The target was endonuclease YncB, a member of the thermonuclease family from Rhodospirillaceae.

Target sequence: MGPRPDTAVPAGSEPERRPARDAVRAVGCAVLLLVGGSATPAQADAAGSACIEDGDTLHIDGRRAYGKCRGGQEVVLYGIDAPELEQTCLHDAREWPCGLQAASTLLRLTLDRTVTCEGNSWNRDGALIAVCHVDDVELNHTMVRLGLAVSDGTRYAREEGAARAEHAGMWIGTFERPAEWRAAH

Starting minibinder sequence: DEFKEVIAMAIILLQLKPKPKYMKAVKEVRKFIRELLKIETNPKRIKALEEALERLEEKWGKDDQ

A model of the two together, with the target as the first chain:
Amino acid sequence: MGPRPDTAVPAGSEPERRPARDAVRAVGCAVLLLVGGSATPAQADAAGSACIEDGDTLHIDGRRAYGKCRGGQEVVLYGIDAPELEQTCLHDAREWPCGLQAASTLLRLTLDRTVTCEGNSWNRDGALIAVCHVDDVELNHTMVRLGLAVSDGTRYAREEGAARAEHAGMWIGTFERPAEWRAAH
Amino acid sequence: DEFKEVIAMAIILLQLKPKPKYMKAVKEVRKFIRELLKIETNPKRIKALEEALERLEEKWGKDDQ
Repeated sequence: MGPRPDTAVPAGSEPERRPARDAVRAVGCAVLLLVGGSATPAQADAAGSACIEDGDTLHIDGRRAYGKCRGGQEVVLYGIDAPELEQTCLHDAREWPCGLQAASTLLRLTLDRTVTCEGNSWNRDGALIAVCHVDDVELNHTMVRLGLAVSDGTRYAREEGAARAEHAGMWIGTFERPAEWRAAH
Repeated sequence: DEFKEVIAMAIILLQLKPKPKYMKAVKEVRKFIRELLKIETNPKRIKALEEALERLEEKWGKDDQ
């Protein structure tokens, strides 16, 4: 039986907070006039429900069809690399399905919630490369901190270090890094 | 919570197109379900685990073990 990630549920289960823009009306109509047309709040480049493809890939407003997420905006979580769905990891010489656990954890973090993703680059397949949130919880950070993805580059190196020190997720044992696993399979 | 983790893994597997490359993961999830069934006492959770196991068997074939 494979190790479980550090199972602390992120505190991002609170409902979306309403910005207090409309409370400014109580101060006076002049405030609304000074803002002009609606000031656009910081906008996600994609926002909606998530269809989970694997531990670092999802489709905003996609749906499952023929075994794959389809439609919507494909999103790859920036700066992380999760094990492939079929990849296994080792703990005490026993295999456990770390790729599936990464995907299922991302599913648990996103199910029935609005996911917001911000990014300004796309890969060859048209996927948005993004940092995504549910409420105040950053998904990219959380996946690395739980030991269910590695840092790809330096952005999440501190979170990876913390996961390793705590033996979280894949760090409970040994594993091929996802890029190496992909190259060998 | 192991129950929620195992159920989420089963949901993902039930959404996939059956391919041989996923069979290691399927076997491990079946094993997790059977281990949880040995200790689970909540009737609703027991039923959910049994249904997940049945659906996995229907989609992925019977376990040789």

All structures and outcomes described here were computed, so they are plausible predictions that no measurement has confirmed.

The E2D variant scored level with the starting design. Neither glutamate nor the shorter aspartate held a lasting contact with the target from this position at the beginning of the binder's first helix, so there was probably little to gain or lose. The starting design remained the running best.

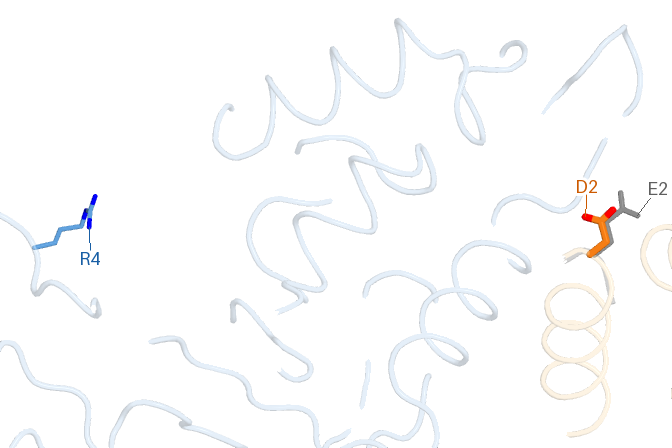
E2D is shown with target Arg4, with the old side chain in gray, the new one in orange and the target in blue. Dashes in these pictures mark polar contacts in a single prediction; some don't hold up in repeat predictions, and the text doesn't count them.

Q15D was predicted to diminish binding and was dropped. At the far end of the first helix, binder Gln15 had lain against target Arg64 and formed a hydrogen bond with it. Aspartate still touched the arginine but lost the hydrogen bond and made no salt bridge in return. An acid might seem a natural partner for arginine, but this one was probably too short to reach a useful geometry.

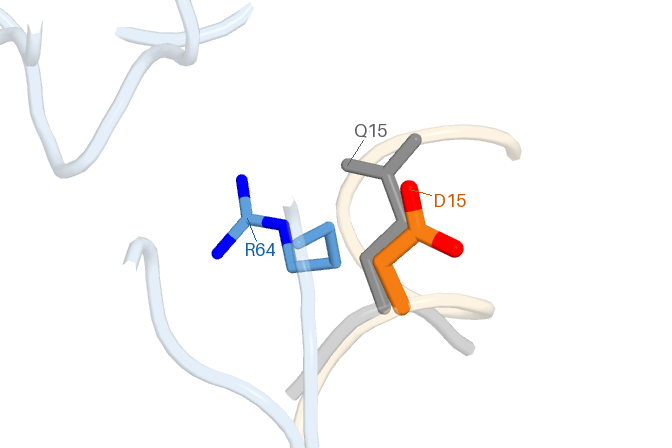
Q15D is shown with target Arg64.

With A25I/E28R, both in the second helix, predicted affinity rose. Binder Ala25 had only grazed target Pro97 and Leu100, whereas the larger isoleucine settled against both. At binder position 28, glutamate had rested on target Pro97, and arginine lay against Glu95 instead. Elsewhere, binder Lys21 lost its salt bridge to target Glu86, and binder Lys24 lost contact with target Thr88. Fuller hydrophobic packing and a better charge match were both plausible contributors, but neither mutation was tested alone. The pair was carried forward as the running best.

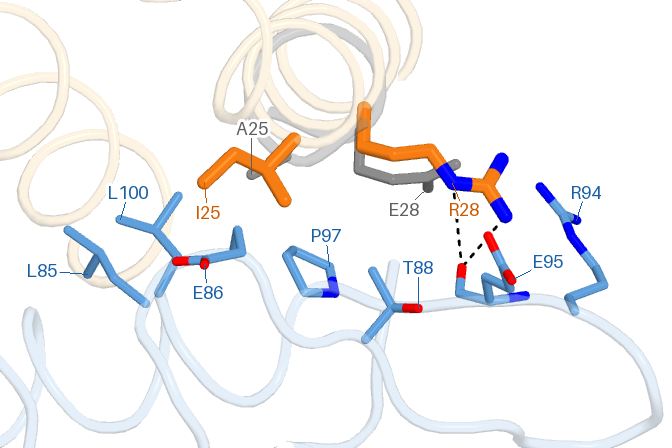
A25I/E28R is shown with target residues including Glu86, Thr88, Glu95, Pro97 and Leu100.

M9L was predicted to be severely damaging. From the middle of the first helix, binder Met9 had fitted against target Leu100, Gln101 and Ser104. With leucine there, the binder could not be placed reliably, leaving no new contacts to interpret. Both residues are hydrophobic, so shape was the likelier problem: a slender, flexible methionine can fit where a branched leucine cannot. Met9 stayed.

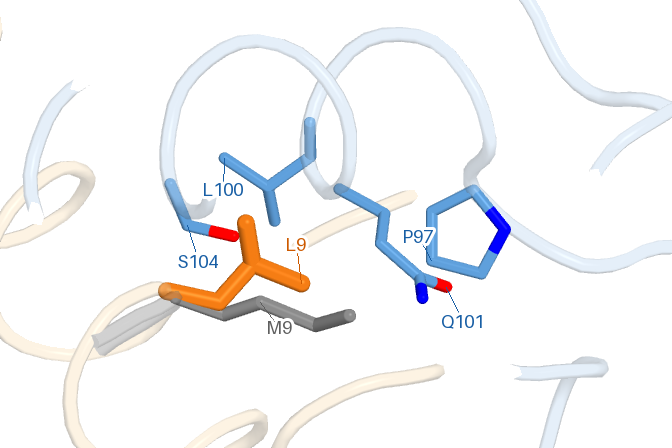
M9L is overlaid on the earlier design's pose, with target Pro97, Leu100, Gln101 and Ser104.

E5M was predicted to boost binding and became part of the running best. In the first helix, binder Glu5 had touched target Arg4, hydrogen-bonded to Gln101 and formed a salt bridge with Arg108. Methionine instead lay along the target helix, against Gln101, Ser104, Thr105 and Arg108. Binder Met9 also gained a backbone hydrogen bond to target Ser104, while binder Glu2 lost the salt bridge it had by then formed with target Arg4. Polar side chains offer carbon surfaces too, and a close fit against them was apparently worth more than the polar interactions given up.

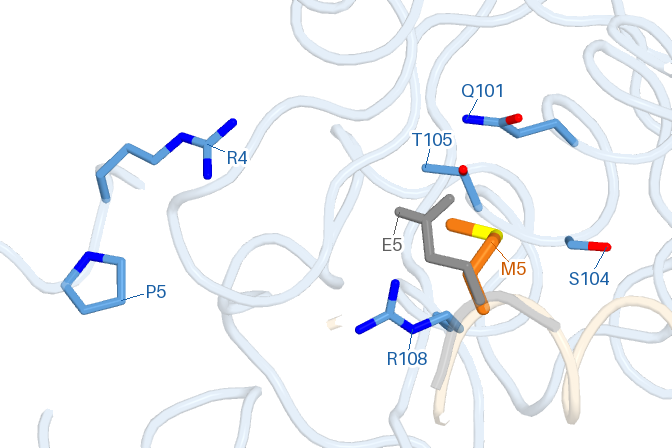
E5M is shown with target residues including Arg4, Gln101, Ser104, Thr105 and Arg108.

Predicted affinity fell sharply with L16Y, which was discarded. Binder Leu16, in the loop after the first helix, had made a hydrophobic contact with target Leu85. The variant gave no trustworthy arrangement of the complex, so the cause was uncertain, but a long, rigid ring with a polar tip may have been hard to accommodate in the space leucine occupied.

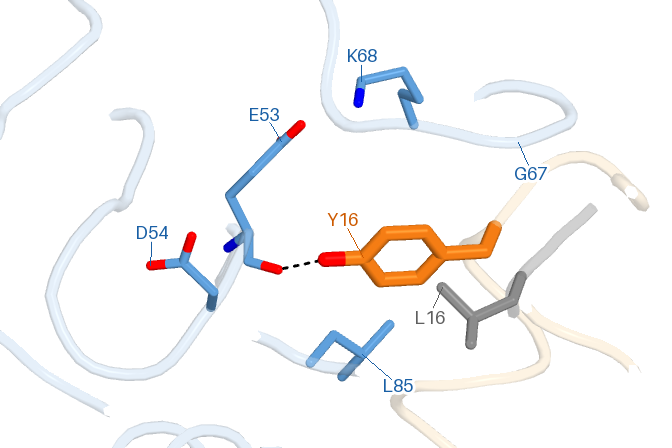
L16Y is shown with target Glu53, Asp54, Gly67, Lys68 and Leu85.

M9L, tried again with Met5 now in the binder, scored far below the running best. Here binder Met9 had contacted target Leu100 and Gln101 and made the backbone hydrogen bond to Ser104. Once more the leucine variant had no dependable placement and was dropped. The same result in two backgrounds strengthened the inference that this site needed more than a hydrophobic residue of similar size.

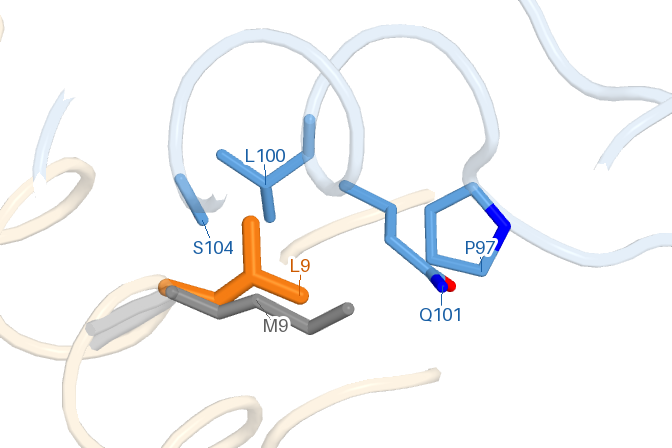
M9L is superimposed on the earlier design's pose, beside target Pro97, Leu100, Gln101 and Ser104.

R28Y was predicted to be advantageous. In the running best, binder Arg28 had formed a salt bridge with target Glu95, hydrogen-bonded to its backbone and touched Pro97. Tyrosine gave up the Glu95 interactions and rested against target Trp96 and Pro97, while binder Phe32 lost its contact with that proline. Aromatic rings pair well with tryptophan and proline, which probably outweighed an ion pair that had to compete with water. This variant became the running best.

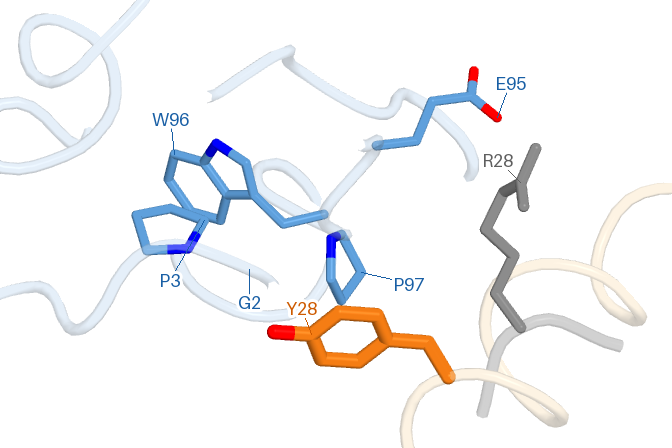
R28Y is shown with target Gly2, Pro3, Glu95, Trp96 and Pro97.

E35F left predicted affinity essentially unchanged and was not kept. Farther along the binder's second helix, position 35 made no consistent contact with the target as either glutamate or phenylalanine, so the added ring apparently had no partner. Binder Met5 lost its contact with target Ser104 at no evident cost.

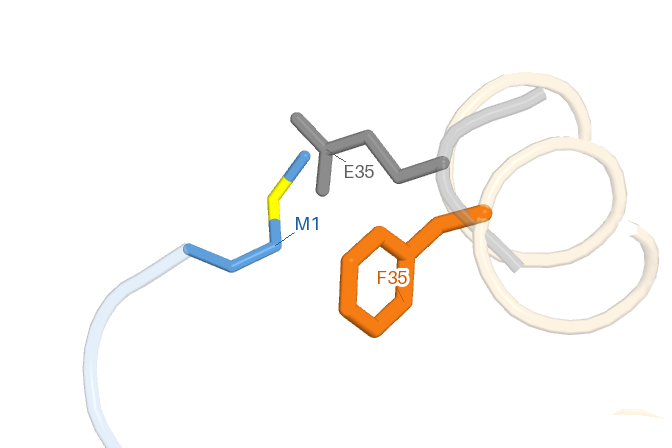
E35F is shown with target Met1.

For L16F/K21G, predicted affinity was much lower, and the running best stood. In the binder's loop, Phe16 kept leucine's contact with target Leu85 and also reached Arg64. Near the start of the second helix, binder Lys21 had lain against target Glu86 and formed a salt bridge with it, whereas glycine scarcely reached that residue. The lost ion pair, glycine's tendency to loosen a helix and the bulkier ring could each have contributed. The result echoed L16Y, but the blame could not be assigned to either mutation.

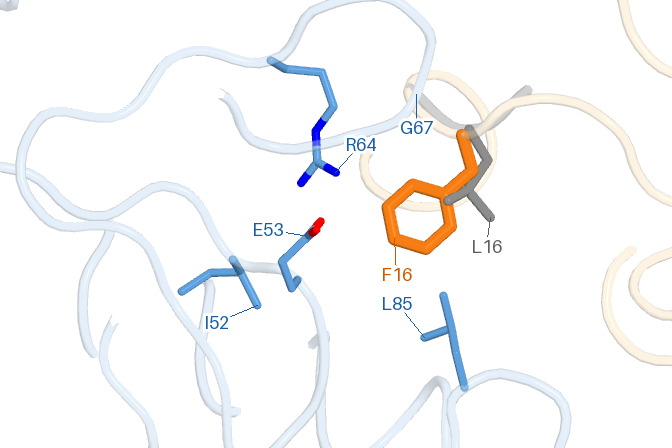
L16F is shown with target Ile52, Glu53, Arg64, Gly67 and Leu85.

A8S was predicted to be tolerated, with no gain. In the binder's first helix, serine sat against target Ser104 and Arg108 just as alanine had, although binder Ile11 lost contact with target Leu107. The hydroxyl seemed small enough to fit but found no hydrogen bond across the interface. Ala8 was retained.

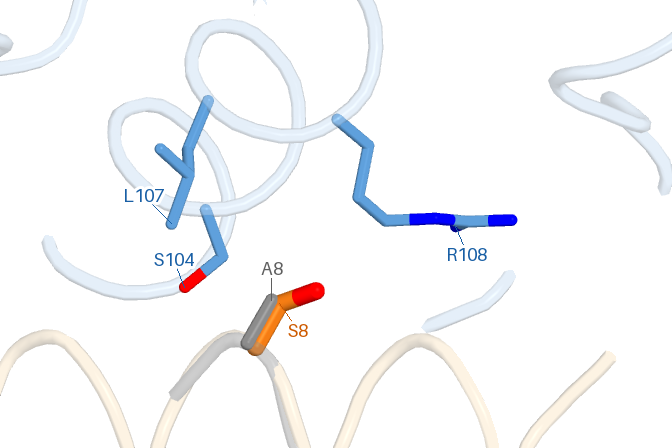
A8S is shown with target Ser104, Leu107 and Arg108.

The E35Y variant scored about the same as the running best and was set aside. Like glutamate and phenylalanine, tyrosine at binder position 35 found no stable partner on the target, and binder Met5 again slipped away from target Ser104. The residue that had helped at position 28 did nothing here, presumably for lack of a suitable surface within reach.

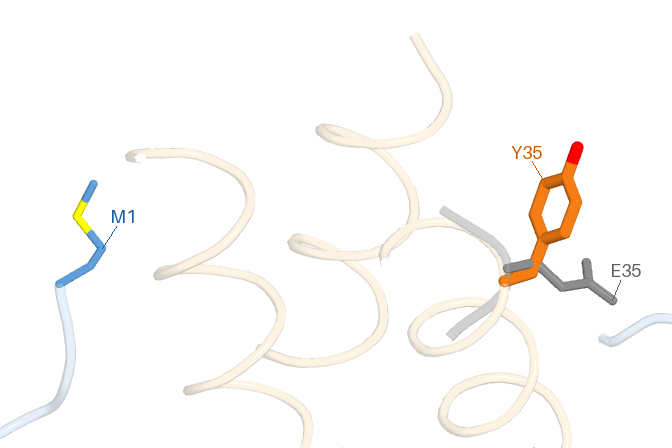
E35Y is shown with target Met1.

V29F was predicted to diminish binding. Binder Val29, in the second helix, had only brushed target Leu100, and phenylalanine engaged it fully. However, binder Ile25 lost Leu100, Tyr28 lost target Trp96, and Lys21 lost its salt bridge to target Glu86. New contacts from binder Met9, Ile25 and Tyr28 to target Ser104, Glu86 and Glu95, respectively, apparently did not compensate. The ring seemed to win its place by displacing well-seated neighbors, and Val29 stayed.

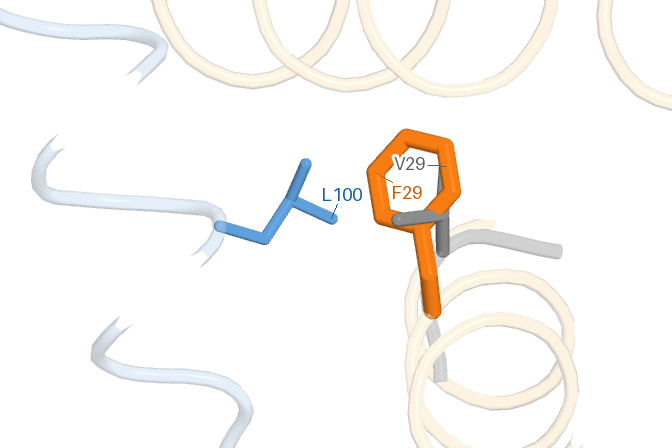
V29F is shown with target Leu100.

With K4E, predicted affinity held steady. Binder Lys4, early in the first helix, had made only glancing contact with target Arg108, and glutamate formed a salt bridge with it. The contacts alone did not explain why this brought no gain, though an ion pair at an interface's edge often does little more than repay the cost of shedding water. The mutation was not adopted.

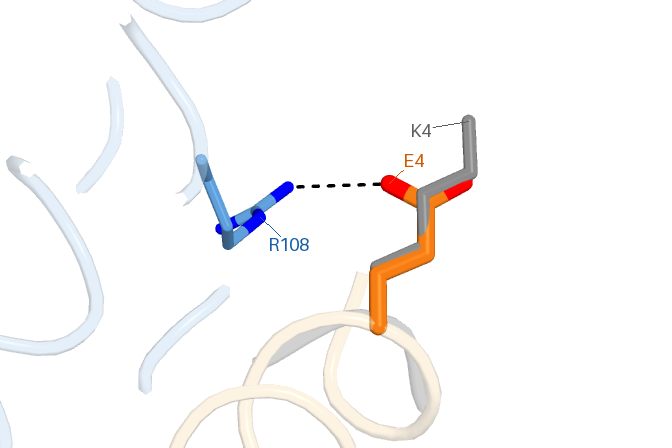
K4E is shown with target Arg108.

K4A was predicted to be neutral, leaving the running best in place. Alanine, like the binder's original lysine, hardly met target Arg108. Removing the positive charge and most of the side chain made no appreciable difference, suggesting that Lys4 neither supported the interface nor seriously repelled the arginine.

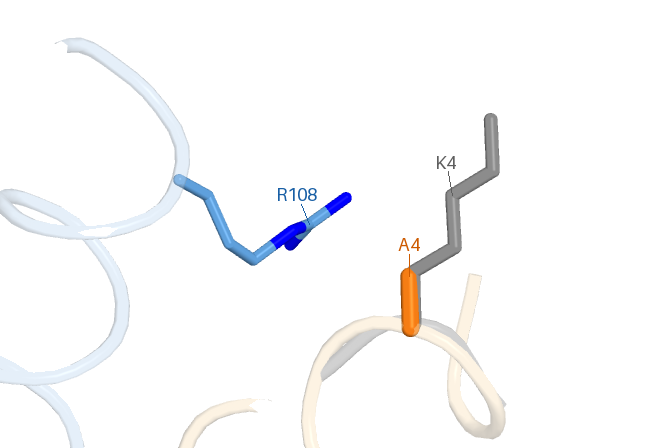
K4A is shown with target Arg108.

I12M scored on a par with the running best and was not carried forward. From the first helix, binder Ile12 had nestled among target Leu100, Ala103, Ser104 and Leu107. Methionine lost Ala103, kept the others and extended to target Ile52. This looked like an even trade at a site that could accept more than one hydrophobic shape.

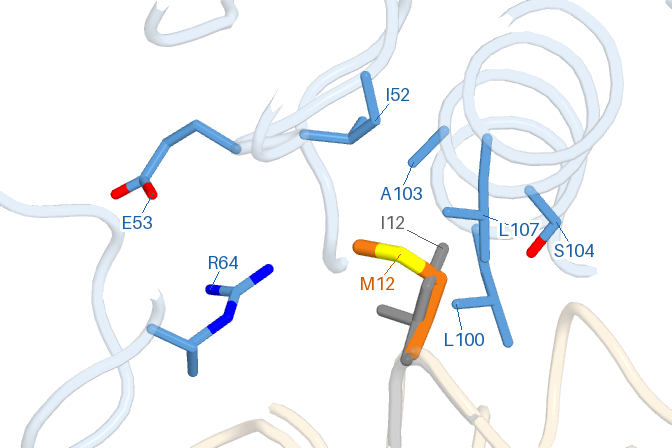
I12M is shown with target residues including Ile52, Leu100, Ala103, Ser104 and Leu107.

K4D was predicted to be tolerated without benefit, so the binder kept Lys4. Aspartate, like lysine, only skimmed target Arg108, and it did not reproduce the salt bridge of the longer glutamate. With positive, neutral and negative residues all faring alike, position 4 appeared to contribute little.

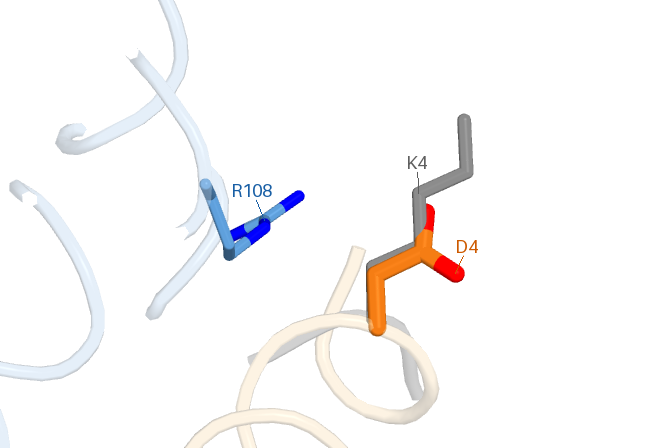
K4D is shown with target Arg108.

Predicted affinity fell with M5K/Y28K, and neither mutation was kept. Where binder Met5 had stretched along the target helix, lysine made only faint contact with target Ser104 and Arg108. Binder Lys28 touched target Glu95 and hydrogen-bonded to its backbone, abandoning tyrosine's contacts with Trp96 and Pro97. Binder Phe32 regained target Pro97, but Met9 lost its backbone hydrogen bond to target Ser104, and Lys24 no longer lay against target Glu95. The two effects could not be separated, although the result agreed with the earlier preference for uncharged packing residues at both positions.

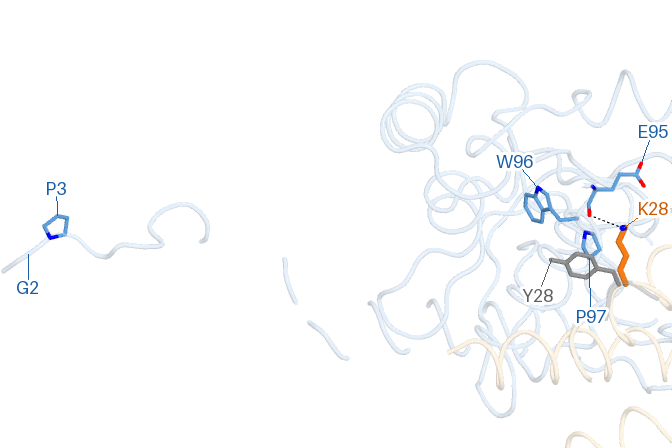
Y28K is shown with target Gly2, Pro3, Glu95, Trp96 and Pro97.

The best design overall carried E5M/A25I/E28Y relative to the start. Its predicted affinity was far higher than that of the starting design, and its interface was modelled with confidence.

Final sequence: DEFKMVIAMAIILLQLKPKPKYMKIVKYVRKFIRELLKIETNPKRIKALEEALERLEEKWGKDDQ

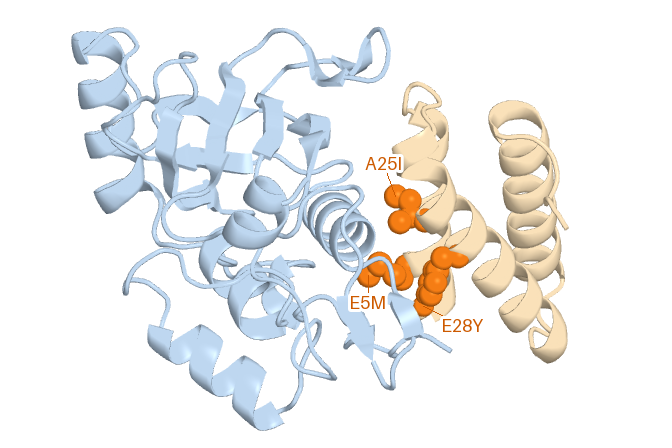
The whole final complex is shown with the target in pale blue, the binder in pale orange and the side chains that differ from the start as orange spheres.

Taken together, the predictions favored a binder that covered the target helix from Leu100 to Arg108 with well-fitted nonpolar side chains. The binder's first helix supplied Met5, Met9, a small residue at position 8, Ile11, isoleucine or methionine at 12, and Leu13. On the second helix, the favored arrangement had an aromatic Tyr28 against target Trp96 and Pro97, and Ile25 over target Pro97 and Leu100, although the isoleucine's own contribution was never isolated. Binder Leu16 and Tyr22 covered target Leu85. Around this core, binder Gln15 hydrogen-bonded to target Arg64, and binder Lys21 and Lys24 paired with target Glu86 and Glu95.

The predictions weighed most strongly against leucine at binder position 9, tyrosine at 16, and phenylalanine at 16 combined with glycine at 21. They also disfavored aspartate at 15, a bulky phenylalanine at 29, and lysines at 5 and 28 together. The mutations tried at peripheral positions 2, 4 and 35 made little difference, even when one added a salt bridge. Predicted affinity benefited most from side chains that fitted closely against the target while leaving the core of the interface in place.